The target is a DUF5615 domain-containing protein from a Vulcanimicrobiota bacterium, possibly just one domain of it: MRLLIDENCAQAELLSRLRAAGHDVETVVAAIGSGARDEDVVSYAVAQRRAIVTKDAADFTELLFGRDDHAGLLLIHEGVHEPRMTAADLARAIENLSAIYPSVDAYVVSLNAFVW

The starting binder is a nanobody (VHH): QVQLVESGGGLVQAGGSLRLSCAASGLTSSYNDMGWFRQAPGKEREFVAAITWDGRTAYADSVKGRFTISRDNSKNTQYLQMNSLKPEDTAVYYCAALESSGRRTIIMEIYWGQGTQVTVSS

Here is the predicted structure of the unmutated complex.
């Protein structure tokens, strides 16, 4: 999968696991810079055909709602009733997702549902 | 509320065929994708095949050319035709449904069936 990892979830172990599994991984920090606006992250991801991986569900979902021109939005939900996903869990969820969907274009996906 | 009921499993000789069915009820969206997974004893659950609400398909490399997934949207039922079965296809097969709020907007829930046993003897 071609991925763009948002600053809030770009842990080194996750990046290493995804690259070892053969994913094409870019980070927002490396591609655009630290503190990039969400609108700029979306514009870059659409232009580069990368699925966005982020913990910032509300802002990105709002920017992409109803659009069919993006390469996917992969959400990480955290809260009192949502156990924190480890880097291994996140990598496994992305692997499980990619096995089911050859393309996640125009999809918004909760990665929490794909940990099995 | 959401229920997935598998049928069609059983014992078959290598080279034989089986057809699995999965009927879904209680889904709140017509934009649901469906699939099959399998789990052999002592192994992790693995992807077998998927079909989107609009009919696009994907297959695990190990089953390509032998298995065919299809669906009947009027019945919320999916089918897995399994041909040229091998002993390594022996597993519990699980039906899955991925409910979406729209065409390709949000997938927040995966629903699982109870599983149906497929045994391929050599």
């Amino acid at each position: 999968m071609r991925l763009l990892i948002d600053e809030n979830c770009a842990q080194a172990e996750l990046l290493s696991r995804l690259r070892a599994a053969g994913h094409d991984v870019e980070t927002v920090v490396a591609a655009i810079g630290s503190g990039a606006r969400d609108e700029d992250v979306v514009s870059y991801a659409v232009a580069q055909r990368r699925a966005i991986v982020t913990k910032d569900a509300a802002d990105f979902t709002e920017l992409l709602f109803g659009r069919d021109d993006h390469a996917g939005l992969l959400l990480i939900h955290e809260g009192v009733h949502e156990p924190r996903m480890t880097a291994a869990d996140l990598a496994r969820a992305i692997e499980n997702l990619s096995a089911i969907y050859p393309s996640v274009d125009a999809y918004v996906v909760s990665l929490n549902a794909f940990v099995w | 509320q959401v229920q997935l009921v598998e049928s069609g499993g059983g014992l078959v000789q290598a080279g034989g065929s089986l057809r699995l069915s999965c009927a879904a009820s209680g889904l709140t969206s017509s934009y649901n994708d469906m699939g099959w997974f399998r789990q052999a004893p002592g192994k992790e659950r693995e992807f077998v095949a998927a079909i989107t609400w609009d009919g696009r398909t994907a297959y695990a490399d190990s089953v390509k050319g032998r298995f065919t997934i299809s669906r009947d949207n009027s019945k919320n039922t999916q089918y897995l035709q399994m041909n040229s079965l091998k002993p390594e296809d022996t597993a519990v097969y699980y039906c899955a449904a991925l409910e979406s709020s729209g065409r390709r907007t949000i997938i927040m829930e995966i629903y699982w069936g109870q599983g149906t046993q497929v045994t391929v003897s050599s």

The site is a largely hydrophobic stretch near the target's C-terminus. The binder's CDR3 pairs its backbone with the target strand at V108 and lies against target Y107, A113 and F114. Binder framework residues cover target A99, I100 and W116, and CDR1 reaches target Y101. Numbering is sequential along each chain, with no antibody scheme applied. All structures and binding outcomes here are computed, not measured.

## Round 1: A58→N

Binder A58, in CDR2, only grazes target I100. With asparagine there, the design is a much better predicted binder, and the swap is kept.

N58 hydrogen-bonds to the backbone of target A99 and I100 and rests against P102. Its amide probably satisfies carbonyls exposed at the end of the helix, which a methyl group cannot do. In CDR3, T105 also gains contact with target A106 and Y107, while R104 lets go of A106.

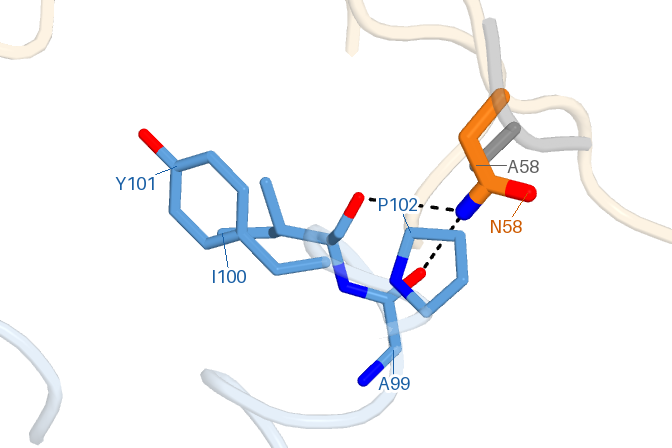
A58→N beside target A99, I100, Y101 and P102, with the old side chain gray, the new one orange and target residues blue. Throughout, dashed lines are the polar contacts of just the one model drawn; a bond that most other predictions lack is treated as absent in the text.

## Round 2: R103→G + T105→K + M108→W

In the binder's CDR3, R103 touches target F65, and M108 touches S110. T105 contacts target Y107 and hydrogen-bonds to the backbone of A106 and V108. The result is a better predicted binder, so all three swaps carry forward.

G103 has no lasting contact. K105 loses the bond to target A106 but lies along A106 and Y107, still backbone-paired with V108. W108 spreads over target L75, H77, V109 and S110. That wider coverage could explain the gain, though no swap is isolated.

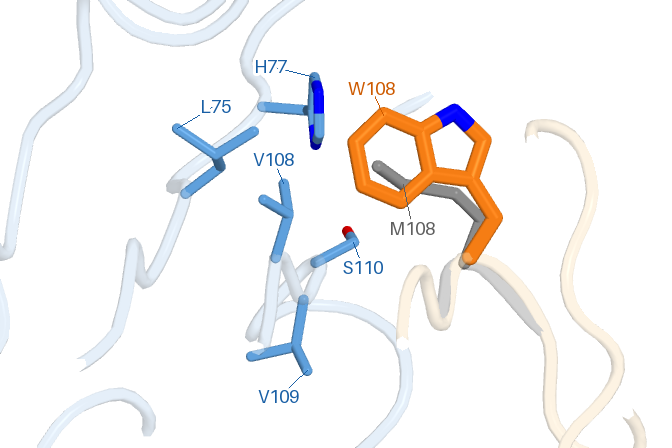
M108→W with target L75, H77, V108, V109 and S110.

## Round 3: D33→L + W108→L + I110→M

Binder D33, in CDR1, hydrogen-bonds to target Y101 and Y107. W108 covers the patch around target L75, and I110 meets A113, F114 and W116. This combination is a much poorer predicted binder and is dropped.

No reliable complex is modelled. Leucine cannot replace aspartate's hydrogen bonds, but this round alone cannot assign blame.

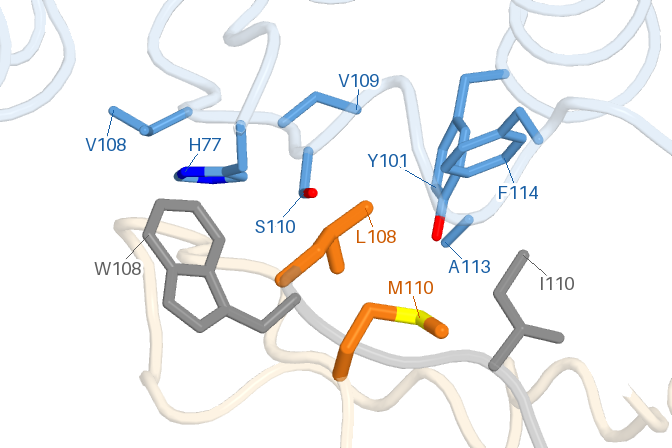
W108→L and I110→M with target H77, Y101, V108, V109, S110, A113 and F114.

## Round 4: W53→Y

Binder W53, in CDR2, makes no consistent contact with the target. Tyrosine gives a better predicted binder, which becomes the best design so far.

Y53 does not engage the target either. Framework R45 now reaches target W116, but the contacts do not really explain the gain.

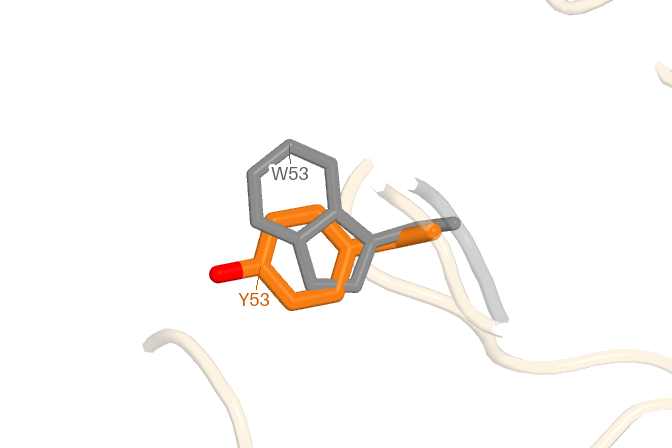
W53→Y, with no target residue near enough to draw.

## Round 5: D33→W

In the best design so far, binder D33 sits against target Y101 and bonds to both Y101 and Y107. The tryptophan version is a much poorer predicted binder.

Its placement on the target is uncertain. A bulky indole probably crowds the tyrosines, and it cannot accept their hydrogen bonds as a carboxylate does.

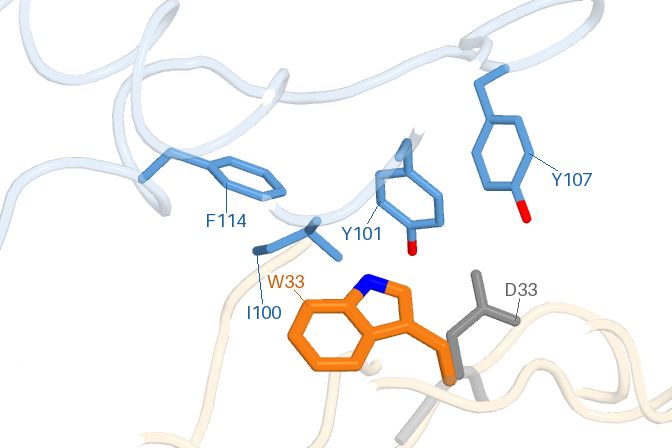
D33→W, laid onto the earlier design's pose, with target I100, Y101, Y107 and F114.

## Round 6: N58→D

Binder N58 bonds to the backbone of target A99 and I100. Aspartate makes the design a much poorer predicted binder, with no dependable binding mode.

The two side chains are nearly the same shape, so chemistry is the likely cause. Aspartate lacks the amide's hydrogen-bond donor and would point a negative charge at carbonyl oxygens.

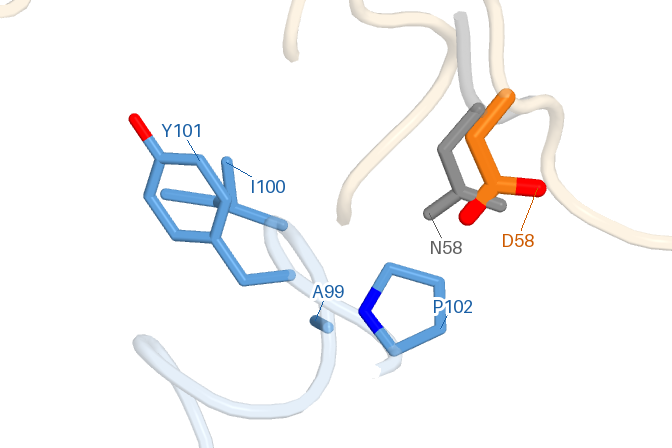
N58→D with target A99, I100, Y101 and P102.

## Round 7: L98→I + S100→I + K105→R

In CDR3, binder L98 nestles against target Y101 and F114, S100 has no regular partner, and K105 lies along A106 and Y107. Together the swaps yield a much poorer predicted binder.

R105 keeps lysine's contacts, and binder I100 reaches target Y107. However, I98 trades target F114 for I100, binder D33 loses its bond to Y107, and W108 loses L75 and V108. Branching nearer the backbone at 98 may disturb the loop, though the swaps are confounded.

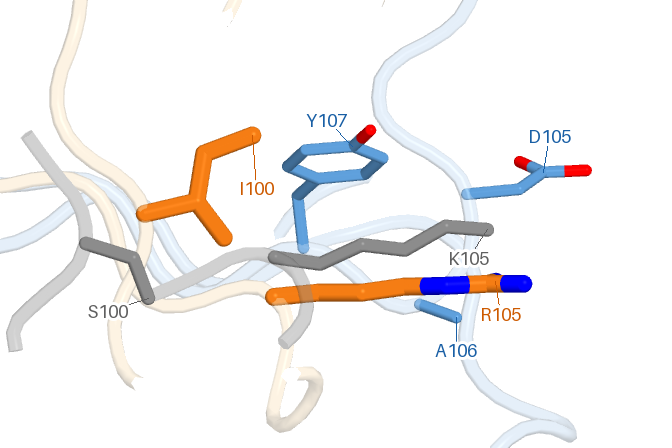
K105→R and S100→I with target D105, A106 and Y107.

## Round 8: D33→L

This time binder D33, the partner of target Y101 and Y107, becomes leucine on its own. A much poorer predicted binder results, with no trustworthy docking.

Leucine is close to aspartate in size, which points to the missing polar group. This swap is enough to account for round 3, leaving the other two swaps there unjudged.

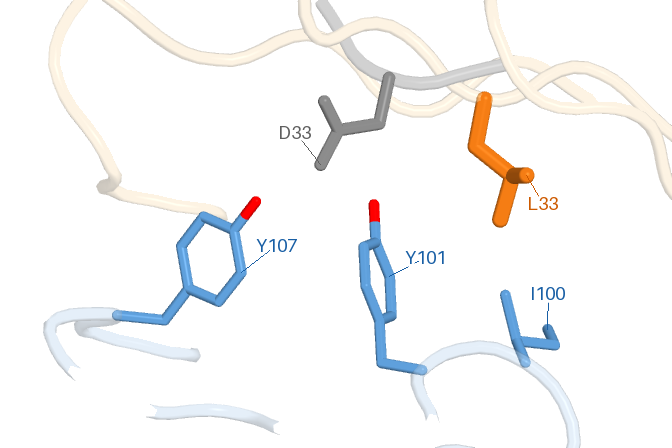
D33→L with target I100, Y101 and Y107.

## Round 9: G102→H + I107→F + I110→V

Binder G102 has no stable contact. I107 fits against target Y107, V109 and F114 and backbone-pairs with V108 and S110, while I110 meets A113, F114 and W116. The variant is a much poorer predicted binder.

H102 finds no partner, and V110 keeps isoleucine's. F107 retains the backbone bonds but loses target V109 and F114, suggesting that the ring fits poorly. Binder D33 also loses its bond to target Y107, and R45 leaves W116. No single swap is proven responsible.

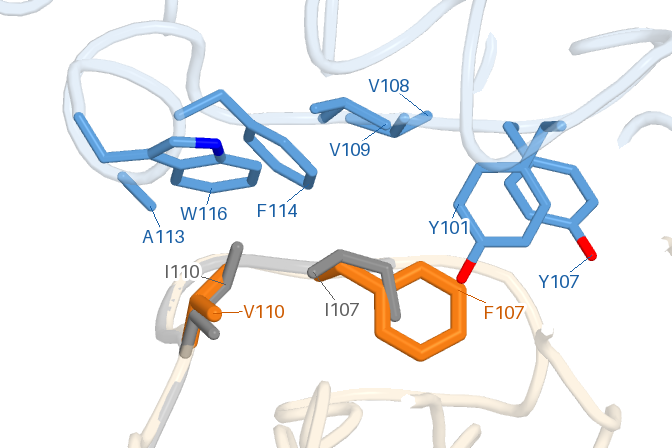
I107→F and I110→V with target Y101, Y107, V108, V109, A113, F114 and W116.

## Round 10: R56→G + K105→E + I110→V

Binder R56, in CDR2, brushes target Y107. K105 runs along A106 and Y107, and I110 contacts A113, F114 and W116. These changes make a poorer predicted binder.

G56 has no steady partner, and V110 again keeps its contacts. E105 holds the backbone bond to target V108 but no longer lies against A106 or Y107. Its negative charge may be unwelcome near target D105, although losing R56 could also matter.

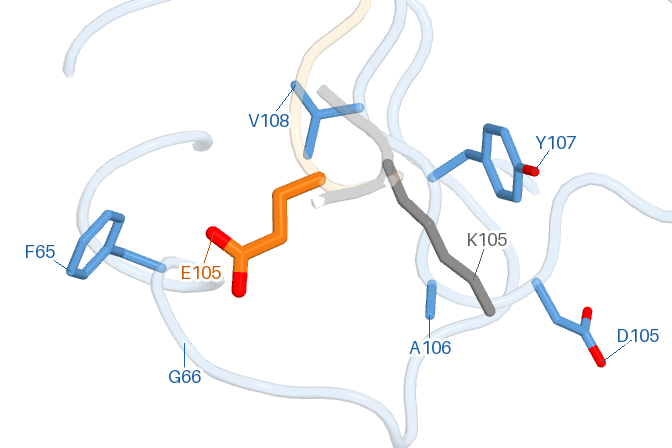
K105→E with target F65, G66, D105, A106, Y107 and V108.

## Round 11: D33→E

Binder D33 bridges target Y101 and Y107; glutamate keeps its charge and adds a methylene. The design comes out a much poorer predicted binder, without a credible bound arrangement.

Charge alone is evidently not enough. Taken with leucine and tryptophan, this suggests that the site needs a carboxylate at aspartate's reach.

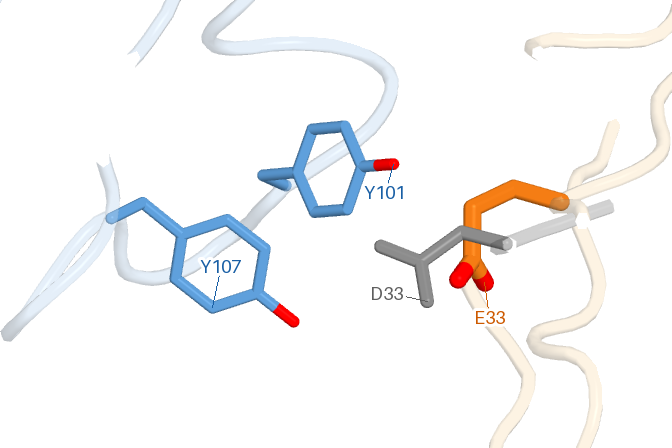
D33→E with target Y101 and Y107.

## Round 12: S100→I + G103→R + W108→D

Binder S100 and G103 have no persistent contacts, whereas W108 covers target L75, H77 and V108 through S110. This one is a poorer predicted binder.

Binder I100 just skims target Y107, R103 finds no partner, and I107 loses V109. D108 only brushes target S110 and A113. Uncovering the mostly nonpolar patch is a plausible cost, though it is not tested alone.

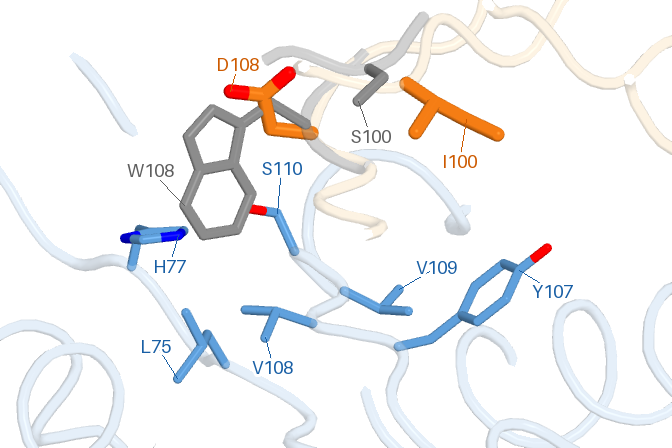
W108→D and S100→I with target L75, H77, Y107, V108, V109 and S110.

## Round 13: N32→Y + K105→R + W108→D

Binder N32, in CDR1, has no settled contact. K105 flanks target A106 and Y107, and W108 covers the L75 patch. The variant is about as good a predicted binder as the best design so far, which stays in place.

Y32 gains no partner, and D108 again makes only glancing contact. R105 keeps lysine's contacts and adds a salt bridge to target D68, which may offset the lost tryptophan. That bridge is absent in round 7, so arginine does not guarantee it.

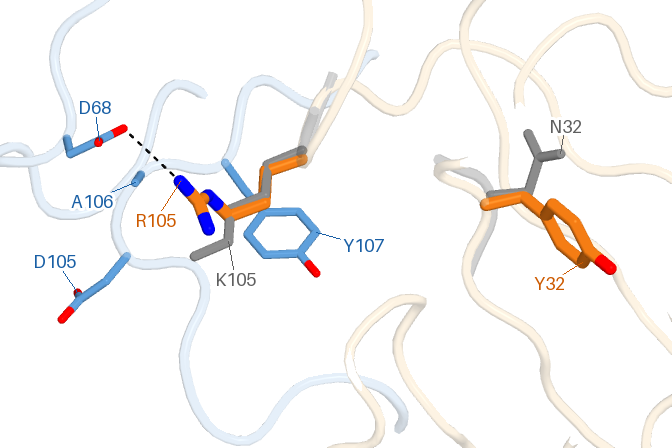
K105→R and N32→Y with target D68, D105, A106 and Y107.

## Round 14: L98→I + W108→D + E109→I

Binder L98 contacts target Y101 and F114, W108 covers the L75 patch, and E109 grazes A113. The outcome is a poorer predicted binder.

I109 does no more than glutamate, and D108 leaves the patch bare. As in round 7, I98 misses target F114, and binder D33 loses its bond to Y107. Changes at either 98 or 108 could contribute.

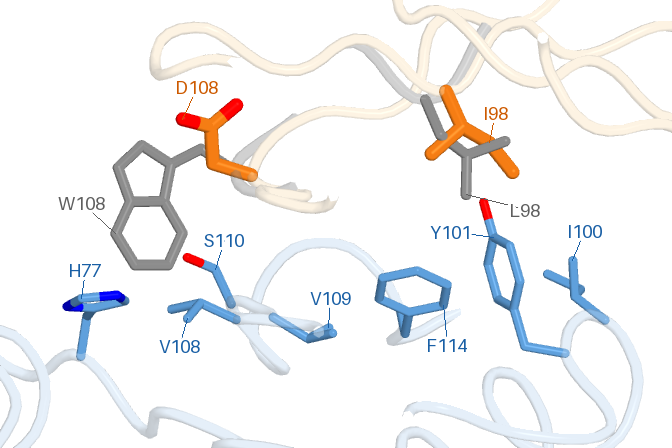
W108→D and L98→I with target H77, I100, Y101, V108, V109, S110 and F114.

## Round 15: L98→V

Here binder L98, which spans target Y101 and F114, is changed alone. Valine leaves the design a much poorer predicted binder.

V98 hardly reaches target Y101 and misses F114. Binder D33 loses its bond to Y107, and I106 and W108 slip off target V108. Valine and isoleucine both branch at the beta carbon, so leucine's more distant branch probably fits this gap best.

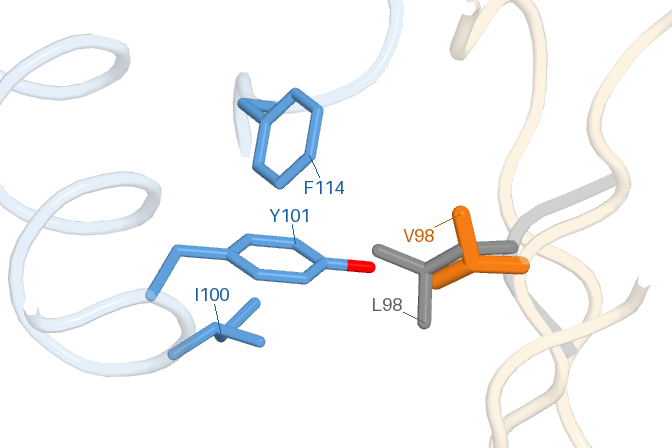
L98→V with target I100, Y101 and F114.

## Round 16: I107→P

Binder I107 lies against target Y107, V109 and F114 and backbone-pairs with V108 and S110. With proline, this is a much poorer predicted binder.

P107 touches target V108 through S110, but the backbone bonds and the Y107 and F114 contacts are gone. Proline has no backbone NH and suits a strand poorly, so it likely breaks the pairing.

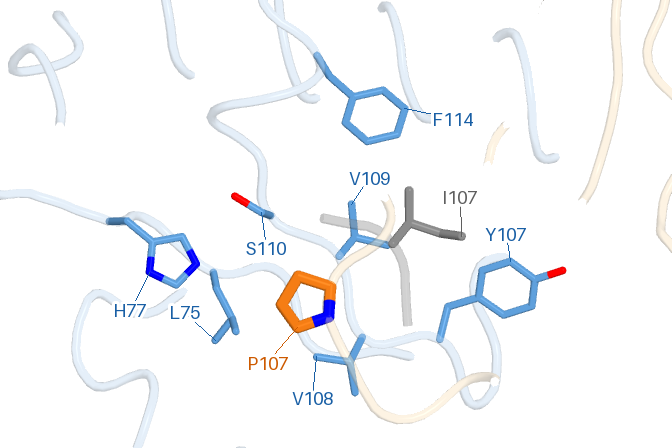
I107→P with target L75, H77, Y107, V108, V109, S110 and F114.

## What this target wants

The overall best is the round 4 design, carrying W53→Y + A58→N + R103→G + T105→K + M108→W. It is a much better predicted binder than the start, with a confidently modelled interface: QVQLVESGGGLVQAGGSLRLSCAASGLTSSYNDMGWFRQAPGKEREFVAAITYDGRTNYADSVKGRFTISRDNSKNTQYLQMNSLKPEDTAVYYCAALESSGGRKIIWEIYWGQGTQVTVSS

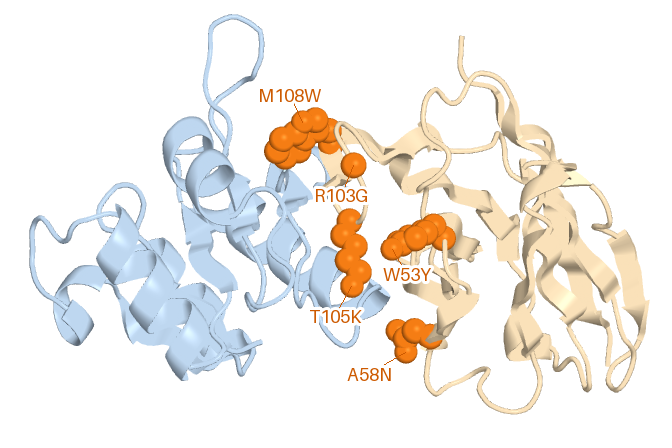
The final complex, with the target pale blue, the binder pale orange and the side chains that differ from the start as orange spheres.

The predictions favor two precise polar anchors on the binder: aspartate at 33 for target Y101 and Y107, and asparagine at 58 for the backbone of target A99 and I100. Even the close relatives E33 and D58 fare badly.

They also favor a CDR3 that pairs with the target strand at V108 and S110, with binder L98 and I107 fitted against target F114. Avoid beta-branched residues at 98, proline at 107 and probably phenylalanine there too. Binder F37, R45, F47, I110 and W112 complete the cover over target A99, I100, A113 and W116.

Combined swaps give weaker support to tryptophan at binder 108 and to a long, positive side chain at 105 rather than an acid. Tyrosine at binder 53 is also favored, for reasons the contacts do not reveal.